User: What is the target, and where does the binder sit on it? These are the sequences.

Target: MEKLSVTEIETKLKTLDSWEYIDGAIETSLEFGNFKEAFATMTRIAFECELQGHHPDWSNVYKSLNIRLNTHDAGGVTEKDFKLAKAIENIVFGE

Starting minibinder, 86 residues: DPSLEPVLPRDARRLEDGFEAYYRFRIRRRDGSSLAYAMRVRGRRNGDGIDFTATRIRRNSTPAEERLVERVFSEAAAFIRRALAQ

Computed backbone of the complex, before any changes:
Amino acid sequence: MEKLSVTEIETKLKTLDSWEYIDGAIETSLEFGNFKEAFATMTRIAFECELQGHHPDWSNVYKSLNIRLNTHDAGGVTEKDFKLAKAIENIVFGE
Amino acid sequence: DPSLEPVLPRDARRLEDGFEAYYRFRIRRRDGSSLAYAMRVRGRRNGDGIDFTATRIRRNSTPAEERLVERVFSEAAAFIRRALAQ
């Protein structure tokens, strides 16, 4: 899996509502209405991570969730990161 | 003073026990830069009332910017109340 150039990353970010490129990863910072919603959403994301075989570096404090995606073996952001980021965005903001 | 840029058309859908609305909007800061936000607001019936929750992007925002975000939430809640009253 080959890492994307910065230009490619910036182009792909235009197709997403909530992600930024920060320090070698794409990242989103989210606030839910309560902890129950944050936890339930993390669970749905976890199922998608298992389906895709790709997993985030993420942290949850109460109703806040920070998610960072990169592909460690590639040394940067790849298509896998964007595929998962799109799925996460759909789960969180609901198509 | 920061300001809300014109709000894009909302996406909305009915839930079994409520309604939800999805907003994308931008806040123009004093320095002329613009921050993008996304917010999903759900209203679910709870007895005689409606429980509202929101999921949104967090930013490193000033109190003035957060008040604008809260205005979007309030507008979303008002829309959902009207939708559930139909």
């Amino acid at each position: 899996m080959e890492k994307l150039s910065v230009t490619e990353i910036e182009t792909k970010l235009k197709t997403l509502d909530s992600w930024e490129y920060i320090d070698g990863a794409i990242e989103t910072s989210l606030e839910f209405g309560n902890f129950k919603e944050a936890f339930a959403t993390m669970t749905r994301i976890a199922f998608e991570c298992e389906l895709q075989g790709h997993h985030p570096d993420w942290s949850n404090v109460y109703k806040s969730l920070n998610i960072r995606l990169n592909t460690h073996d590639a040394g940067g952001v790849t298509e896998k990161d964007f595929k998962l980021a799109k799925a996460i965005e759909n789960i969180v903001f609901g198509e | 003073d920061p300001s809300l840029e014109p709000v894009l058309p909302r996406d909305a859908r009915r839930l079994e026990d409520g309604f939800e609305a999805y907003y994308r909007f931008r806040i123009r800061r004093r320095d002329g830069s613009s921050l993008a936000y996304a917010m999903r607001v759900r209203g679910r019936r709870n007895g005689d009332g409606i429980d509202f929750t929101a999921t949104r992007i967090r930013r490193n925002s000033t109190p003035a910017e957060e008040r604008l975000v809260e205005r979007v939430f309030s507008e979303a809640a008002a829309f959902i109340r009207r939708a559930l009253a139909q």

Expert: The target is a putative bacterial pterin-4-alpha-carbinolamine dehydratase. The site runs along a strand edge and the following loop, S29 to G33, and includes the helical residues E37, V92 and F93 and the loop residues D17 and S18. Binder residues 54, 56 and 58, in and just after its fourth strand, pair with that edge through backbone hydrogen bonds. All structures here, and all verdicts on whether binding rises, falls or holds, come from computation rather than measurement.

User: What does S34→E/A38→R do to the binder?

Expert: Both lie in its third strand, where S34 has no lasting target contact and A38 rests against target F93. The variant ranks far worse, and its placement on the target is unreliable. Arginine may be too large and polar for the space beside F93, though the two changes cannot be separated. The starting sequence remains the working design.

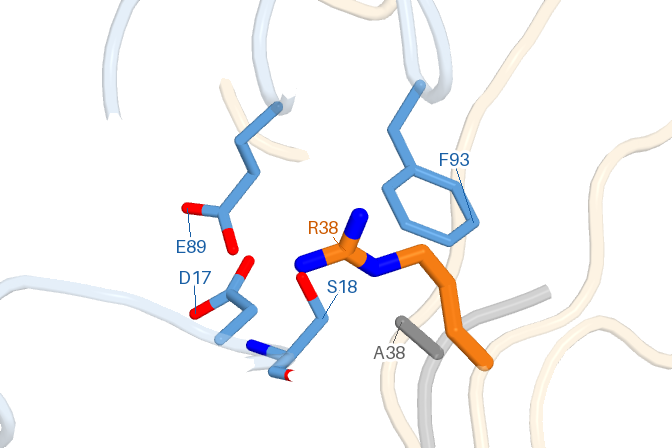
Binder A38→R, laid onto the earlier design's pose, with the old side chain gray, the new one orange and target D17, S18, E89 and F93 blue. Only one of the repeated predictions is pictured each time, with dashes for its possible hydrogen bonds; a bond that most other predictions lack is treated as absent in the text.

User: And R40→W?

Expert: R40, in the third strand, hydrogen-bonds to the backbone of target V92 and leans on F93. Predicted affinity is lower, so arginine stays. Tryptophan still meets F93, but the V92 bond disappears, as does one between binder Y22 and target D17. New contacts from binder T53 and I57 apparently do not compensate.

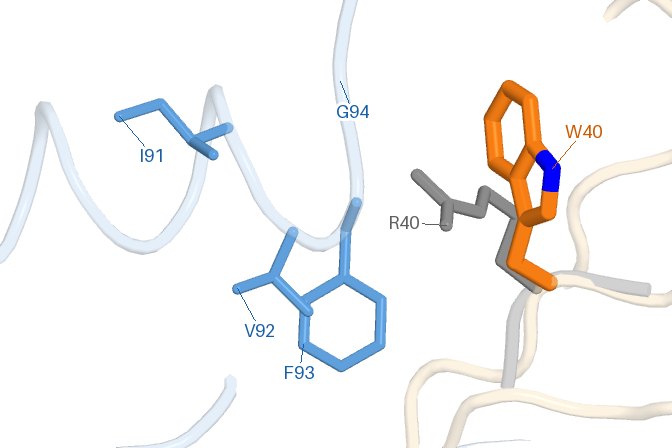
Binder R40→W near target I91, V92, F93 and G94.

User: What about R24→Y/R58→Q?

Expert: R24, in the second strand, forms a salt bridge with target D17. Loop residue R58 forms one with target E31, pairs with the S29 backbone and also touches L30 and S64. This variant ranks much worse and is dropped. No dependable complex emerges, so losing the charge pairs is only a plausible cause.

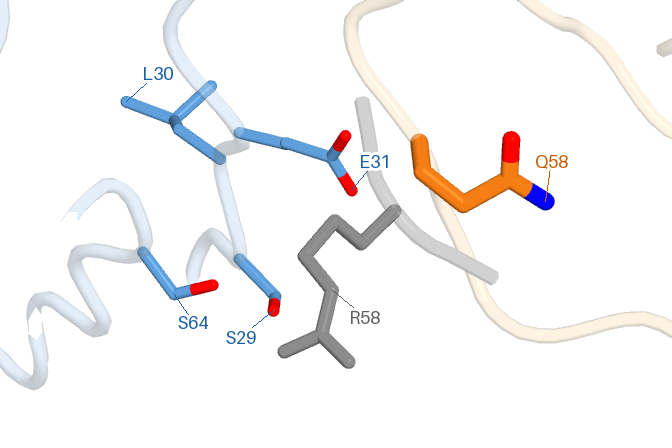
Binder R58→Q, laid onto the earlier design's pose, with target S29, L30, E31 and S64.

User: How does T55→V fare?

Expert: T55, in the fourth strand, sits against target F32. The variant is predicted to bind more tightly and becomes the working design. Valine reaches target V92 and F93 as well as F32, and binder R56 settles against target E31. Replacing a hydroxyl with a methyl preserves the branched shape and probably suits this nonpolar patch better.

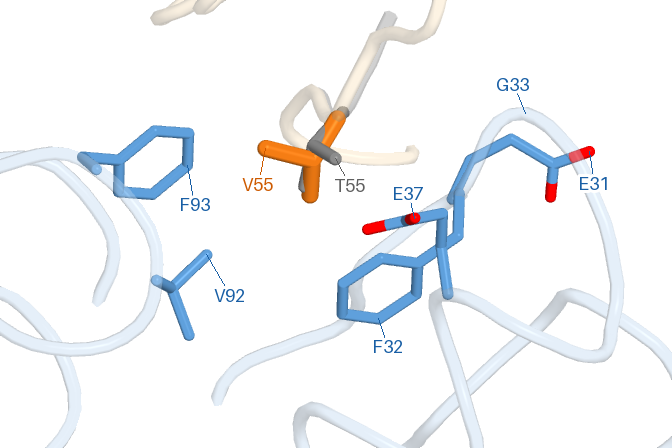
Binder T55→V among target F32, E37, V92 and F93.

User: What happens with T53→N/I57→T?

Expert: In the same strand, T53 touches target E37 and I57 touches target S18. Predicted affinity is higher, and both changes are kept. Asparagine hydrogen-bonds to the backbone of target G33, while threonine retains the S18 contact. The added bond or a smaller, more polar neighbour for S18 could be responsible.

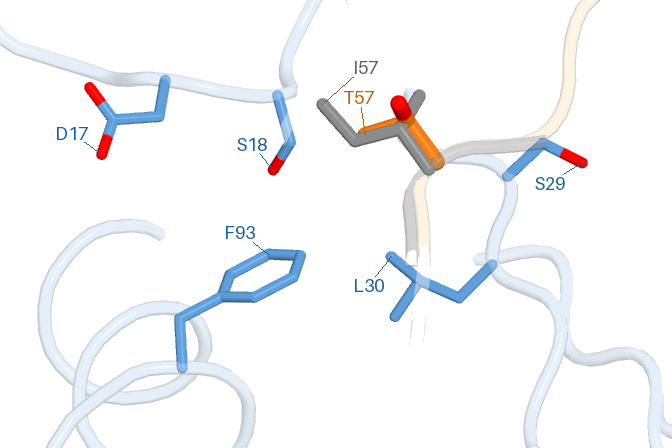
Binder I57→T near target S18, S29, L30 and F93.

User: And Y22→N/A85→Q?

Expert: Y22, in the second strand, hydrogen-bonds to target D17 and lies against F93, while helical A85 has no lasting target contact. The variant ranks about the same and is not adopted. Asparagine bonds to the F93 backbone instead, and glutamine stays off the target. Tyrosine's contacts appear replaceable.

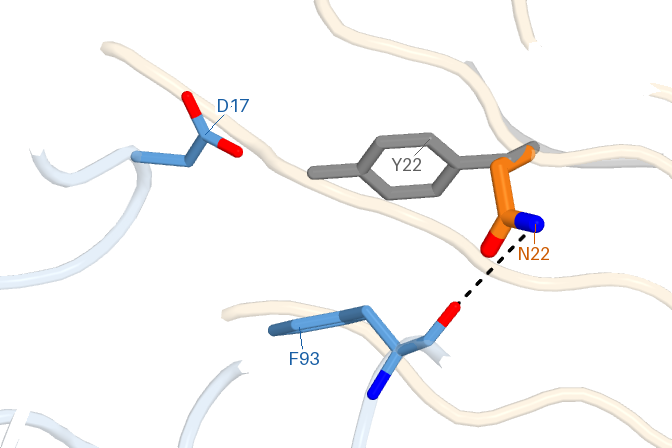
Binder Y22→N with target D17 and F93.

User: What does Y22→F/T57→I give?

Expert: Y22 contacts target D17 and F93, and T57 contacts target S18. The pair is predicted to bind more weakly and is set aside. Phenylalanine keeps the F93 contact but lacks the hydroxyl for D17, isoleucine still meets S18, and binder R40 comes away from F93. Since the previous variant tolerates losing the D17 bond, the return to isoleucine is a suspect, though it is not isolated.

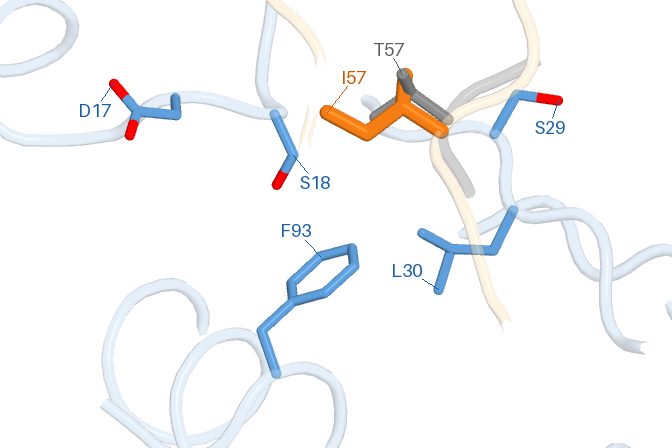
Binder T57→I near target D17, S18, S29 and F93.

User: What about Y22→N alone?

Expert: This again replaces the tyrosine spanning target D17 and F93. Predicted affinity is essentially unchanged, and the working design keeps Y22. Here asparagine only grazes F93, and binder R58 loses a hydrogen bond to target S64. Neither tyrosine's D17 bond nor asparagine's earlier backbone bond seems essential.

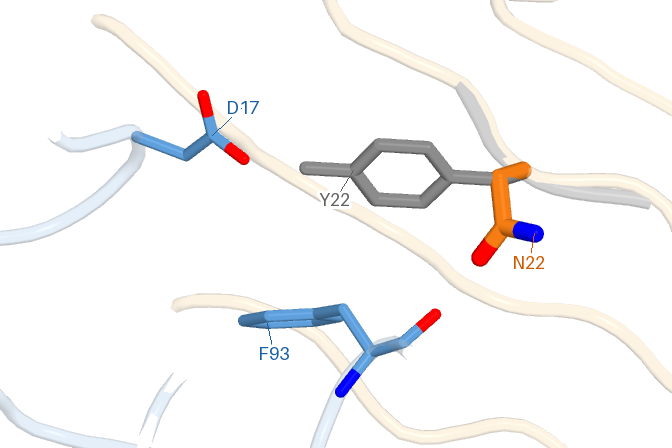
Binder Y22→N beside target D17 and F93.

User: How about M39→Y/A54→E?

Expert: M39, in the third strand, just brushes target F93, and A54 pairs with the backbone of target G33. The variant ranks worse, so neither change is kept. Both contacts persist, but binder N53 trades its G33 bond for contact with target E37. Glutamate may be unwelcome near this acidic surface, or tyrosine may disturb the binder's fold; the contacts do not settle it.

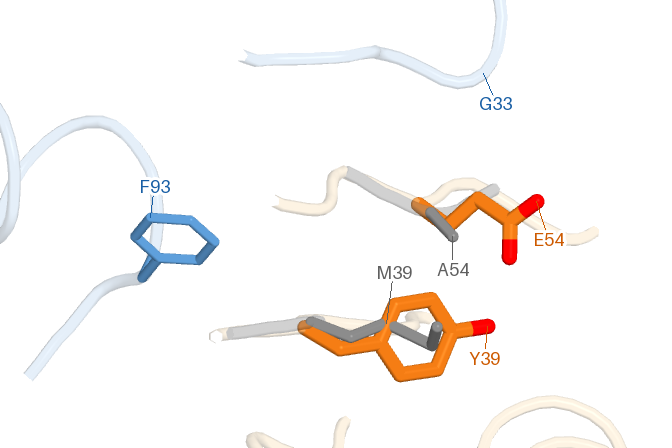
Binder M39→Y/A54→E with target G33 and F93.

User: And V55→I/T57→S?

Expert: V55 nestles among target F32, V92 and F93, with T57 against target S18. Predicted affinity is lower, and the working design stands. Isoleucine exchanges V92 for target E37, and serine makes only faint contacts. Binder N53 switches its bond from target G33 to E37, while binder R59 gains contacts with target S18 and E20. Either change could loosen the strand's fit.

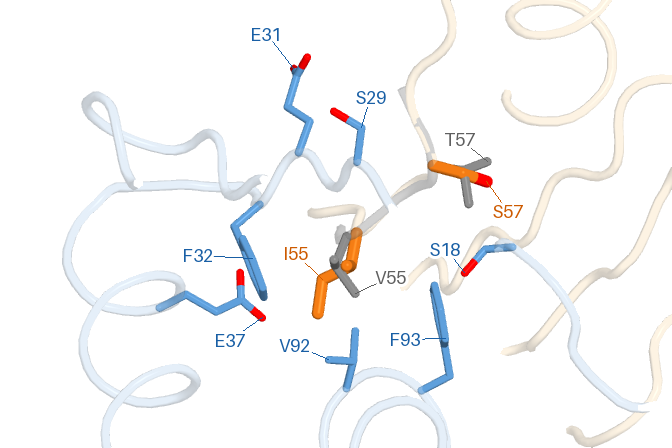
Binder V55→I/T57→S with target S18, F32, E37, V92 and F93.

User: What does A54→L/R59→Y do?

Expert: A54 pairs with target G33, and loop residue R59 forms a salt bridge with target E20. This variant is predicted to bind more weakly and is discarded. Leucine preserves the backbone bond, but tyrosine scarcely reaches E20, and binder R58 loses some contact with target S29. The missing salt bridge is a likely cost, although leucine may contribute.

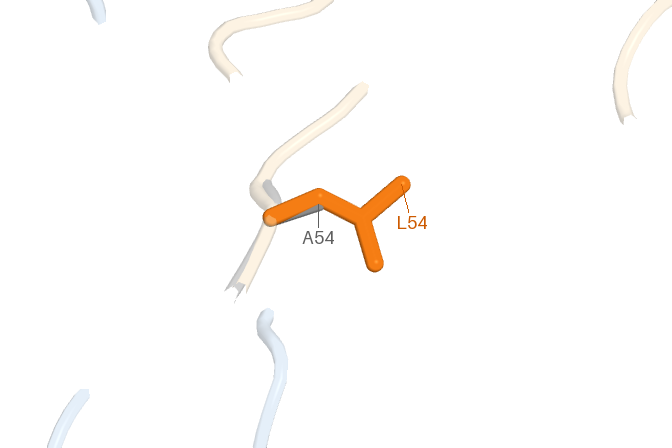
Binder A54→L, with no target residue near enough to be drawn.

User: What about N53→Q/T57→S?

Expert: N53 bonds to the backbone of target G33, and T57 rests on target S18. The pair ranks worse and is not kept. The longer glutamine bonds to target E37 instead, while serine only skims target S18, S29 and F93. Either the redirected bond or the looser contact could explain it.

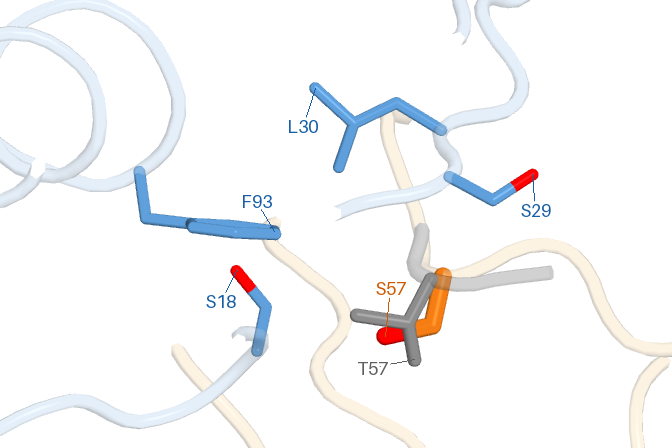
Binder T57→S with target S18, S29, L30 and F93.

User: And N53→D/T57→S?

Expert: These replace the same partners of target G33 and S18. Predicted affinity is lower than for the working design, which stays. Aspartate loses the G33 bond and puts a negative charge beside target E37, probably causing repulsion. Serine again makes little contact, so the cost may be shared.

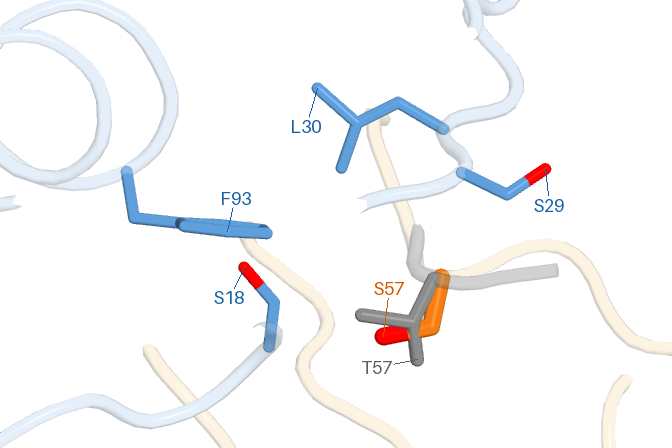
Binder T57→S near target S18, S29, L30 and F93.

User: How does N53→H/R56→I fare?

Expert: N53 bonds to target G33, and R56 pairs with the backbone of target E31. The variant is predicted to bind far more weakly and is dropped. Histidine merely brushes target N34 and E37, while isoleucine keeps the backbone pairing. Losing the G33 bond and a positive charge near E31 may both matter, but the contacts do not fully explain so large a fall.

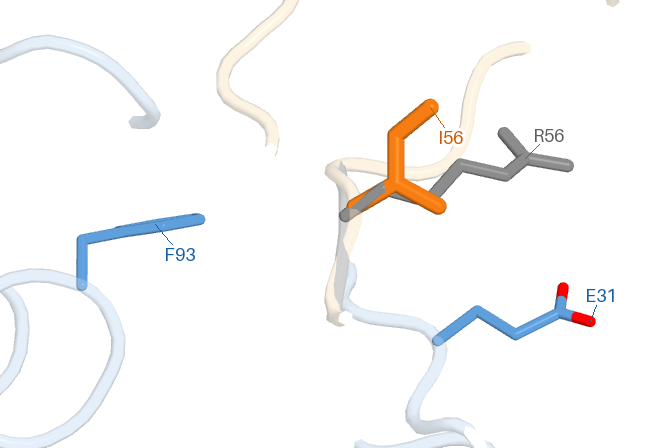
Binder R56→I with target E31 and F93.

User: What does T57→S do by itself?

Expert: It removes one methyl group from the residue against target S18. The variant ranks far worse, so threonine stays. Serine hardly meets target S18 and S29, binder Y22 loses its bond to target D17, and binder R40 loses its hold on target V92 and F93. Threonine's branching favors strand geometry and may help seat the surrounding sheet. Serine could therefore account for the losses in the pairs containing it, though why they suffer less is unclear.

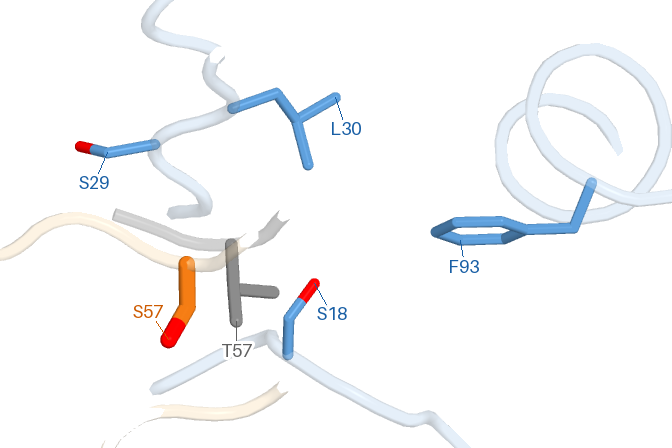
Binder T57→S beside target S18, S29, L30 and F93.

User: What about E20→R/R58→V?

Expert: Binder E20, in the second strand, only grazes target E95. R58 pairs with the backbone of target S29, touches E31 and hydrogen-bonds to S64. Predicted affinity is higher, and both changes enter the working design. R20 bonds to the backbone of target F93 and G94 and lies along G94 and E95. V58 keeps the pairing and contacts target S29, L30 and E31. A positive charge probably suits the target's acidic tail, and valine may favor an extended backbone, but neither is tested alone.

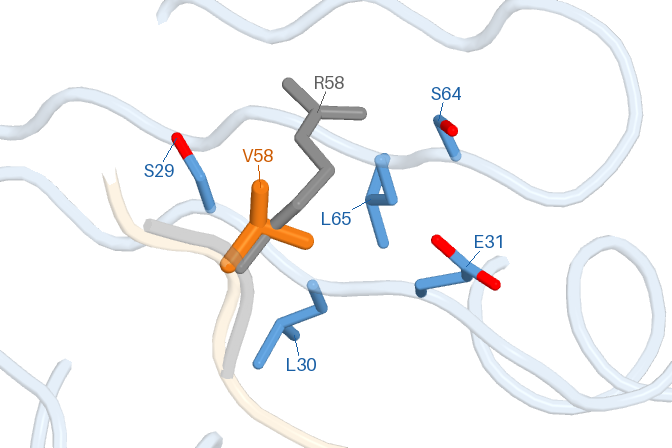
Binder R58→V with target S29, L30, E31 and S64.

User: And R20→Q/V58→L?

Expert: R20 holds the target's tail from F93 to E95, and V58 lies along target S29 to E31. The variant ranks about level, leaving the working design in place. Glutamine makes only light contact, leucine matches valine's contacts, and binder R13 gains a bond to the backbone of target G94. That bond may compensate, or R20's bonds may matter less than removing the original glutamate.

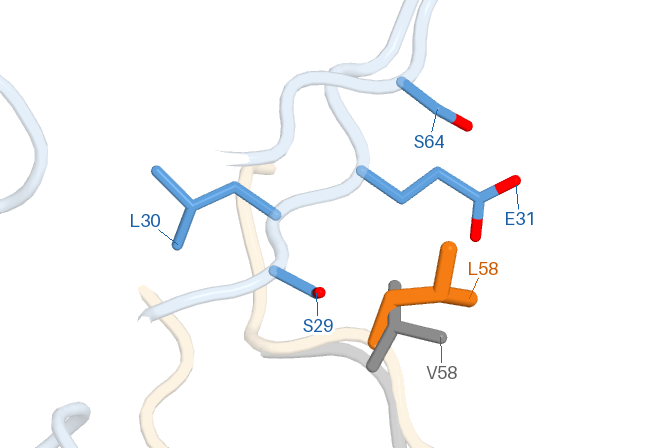
Binder V58→L with target S29, L30, E31 and S64.

User: Which design comes out best overall?

Expert: The one carrying E20→R/T53→N/T55→V/I57→T/R58→V: DPSLEPVLPRDARRLEDGFRAYYRFRIRRRDGSSLAYAMRVRGRRNGDGIDFNAVRTVRNSTPAEERLVERVFSEAAAFIRRALAQ

It ranks far better than the start, with a confidently predicted interface. In this model, binder R42 forms a salt bridge with target E37 and bonds to the E95 backbone. Binder N53 rests against target E37 without its G33 bond, and binder R40 lacks its bond to target V92, so those bonds are less certain features.

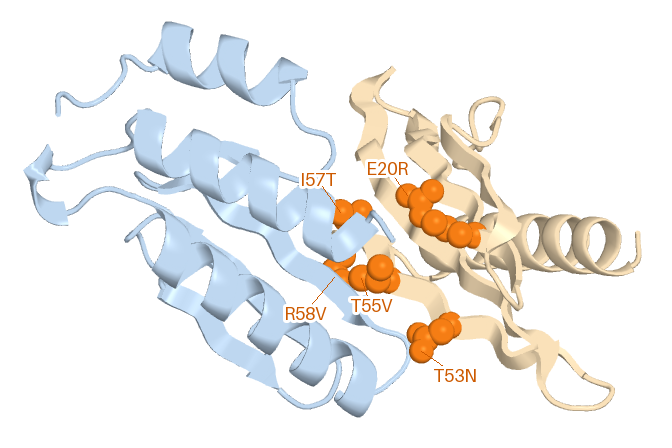
The whole final complex, with the target pale blue, the binder pale orange and side chains that differ from the start as orange spheres.

User: So what does this target want from a binder?

Expert: The predictions favor a strand whose backbone at binder positions 54, 56 and 58 pairs with target G33, E31 and S29. Between these, they favor compact branched side chains: valine at 55 against target F32, V92 and F93, and threonine at 57 against target S18. Binder A38 and R40 also surround F93.

Evidence from paired changes favors asparagine at binder 53 and arginines at 24, 56 and 59, near target D17, E31 and E20. There is latitude for arginine or glutamine at binder 20, tyrosine or asparagine at 22, and valine or leucine at 58.

The clearest things to avoid in the binder are serine at 57 and tryptophan at 40. More tentatively, the predictions disfavor a large charged residue at 38, extra bulk at 55, and acidic side chains at 53 or 54 beside an already acidic surface.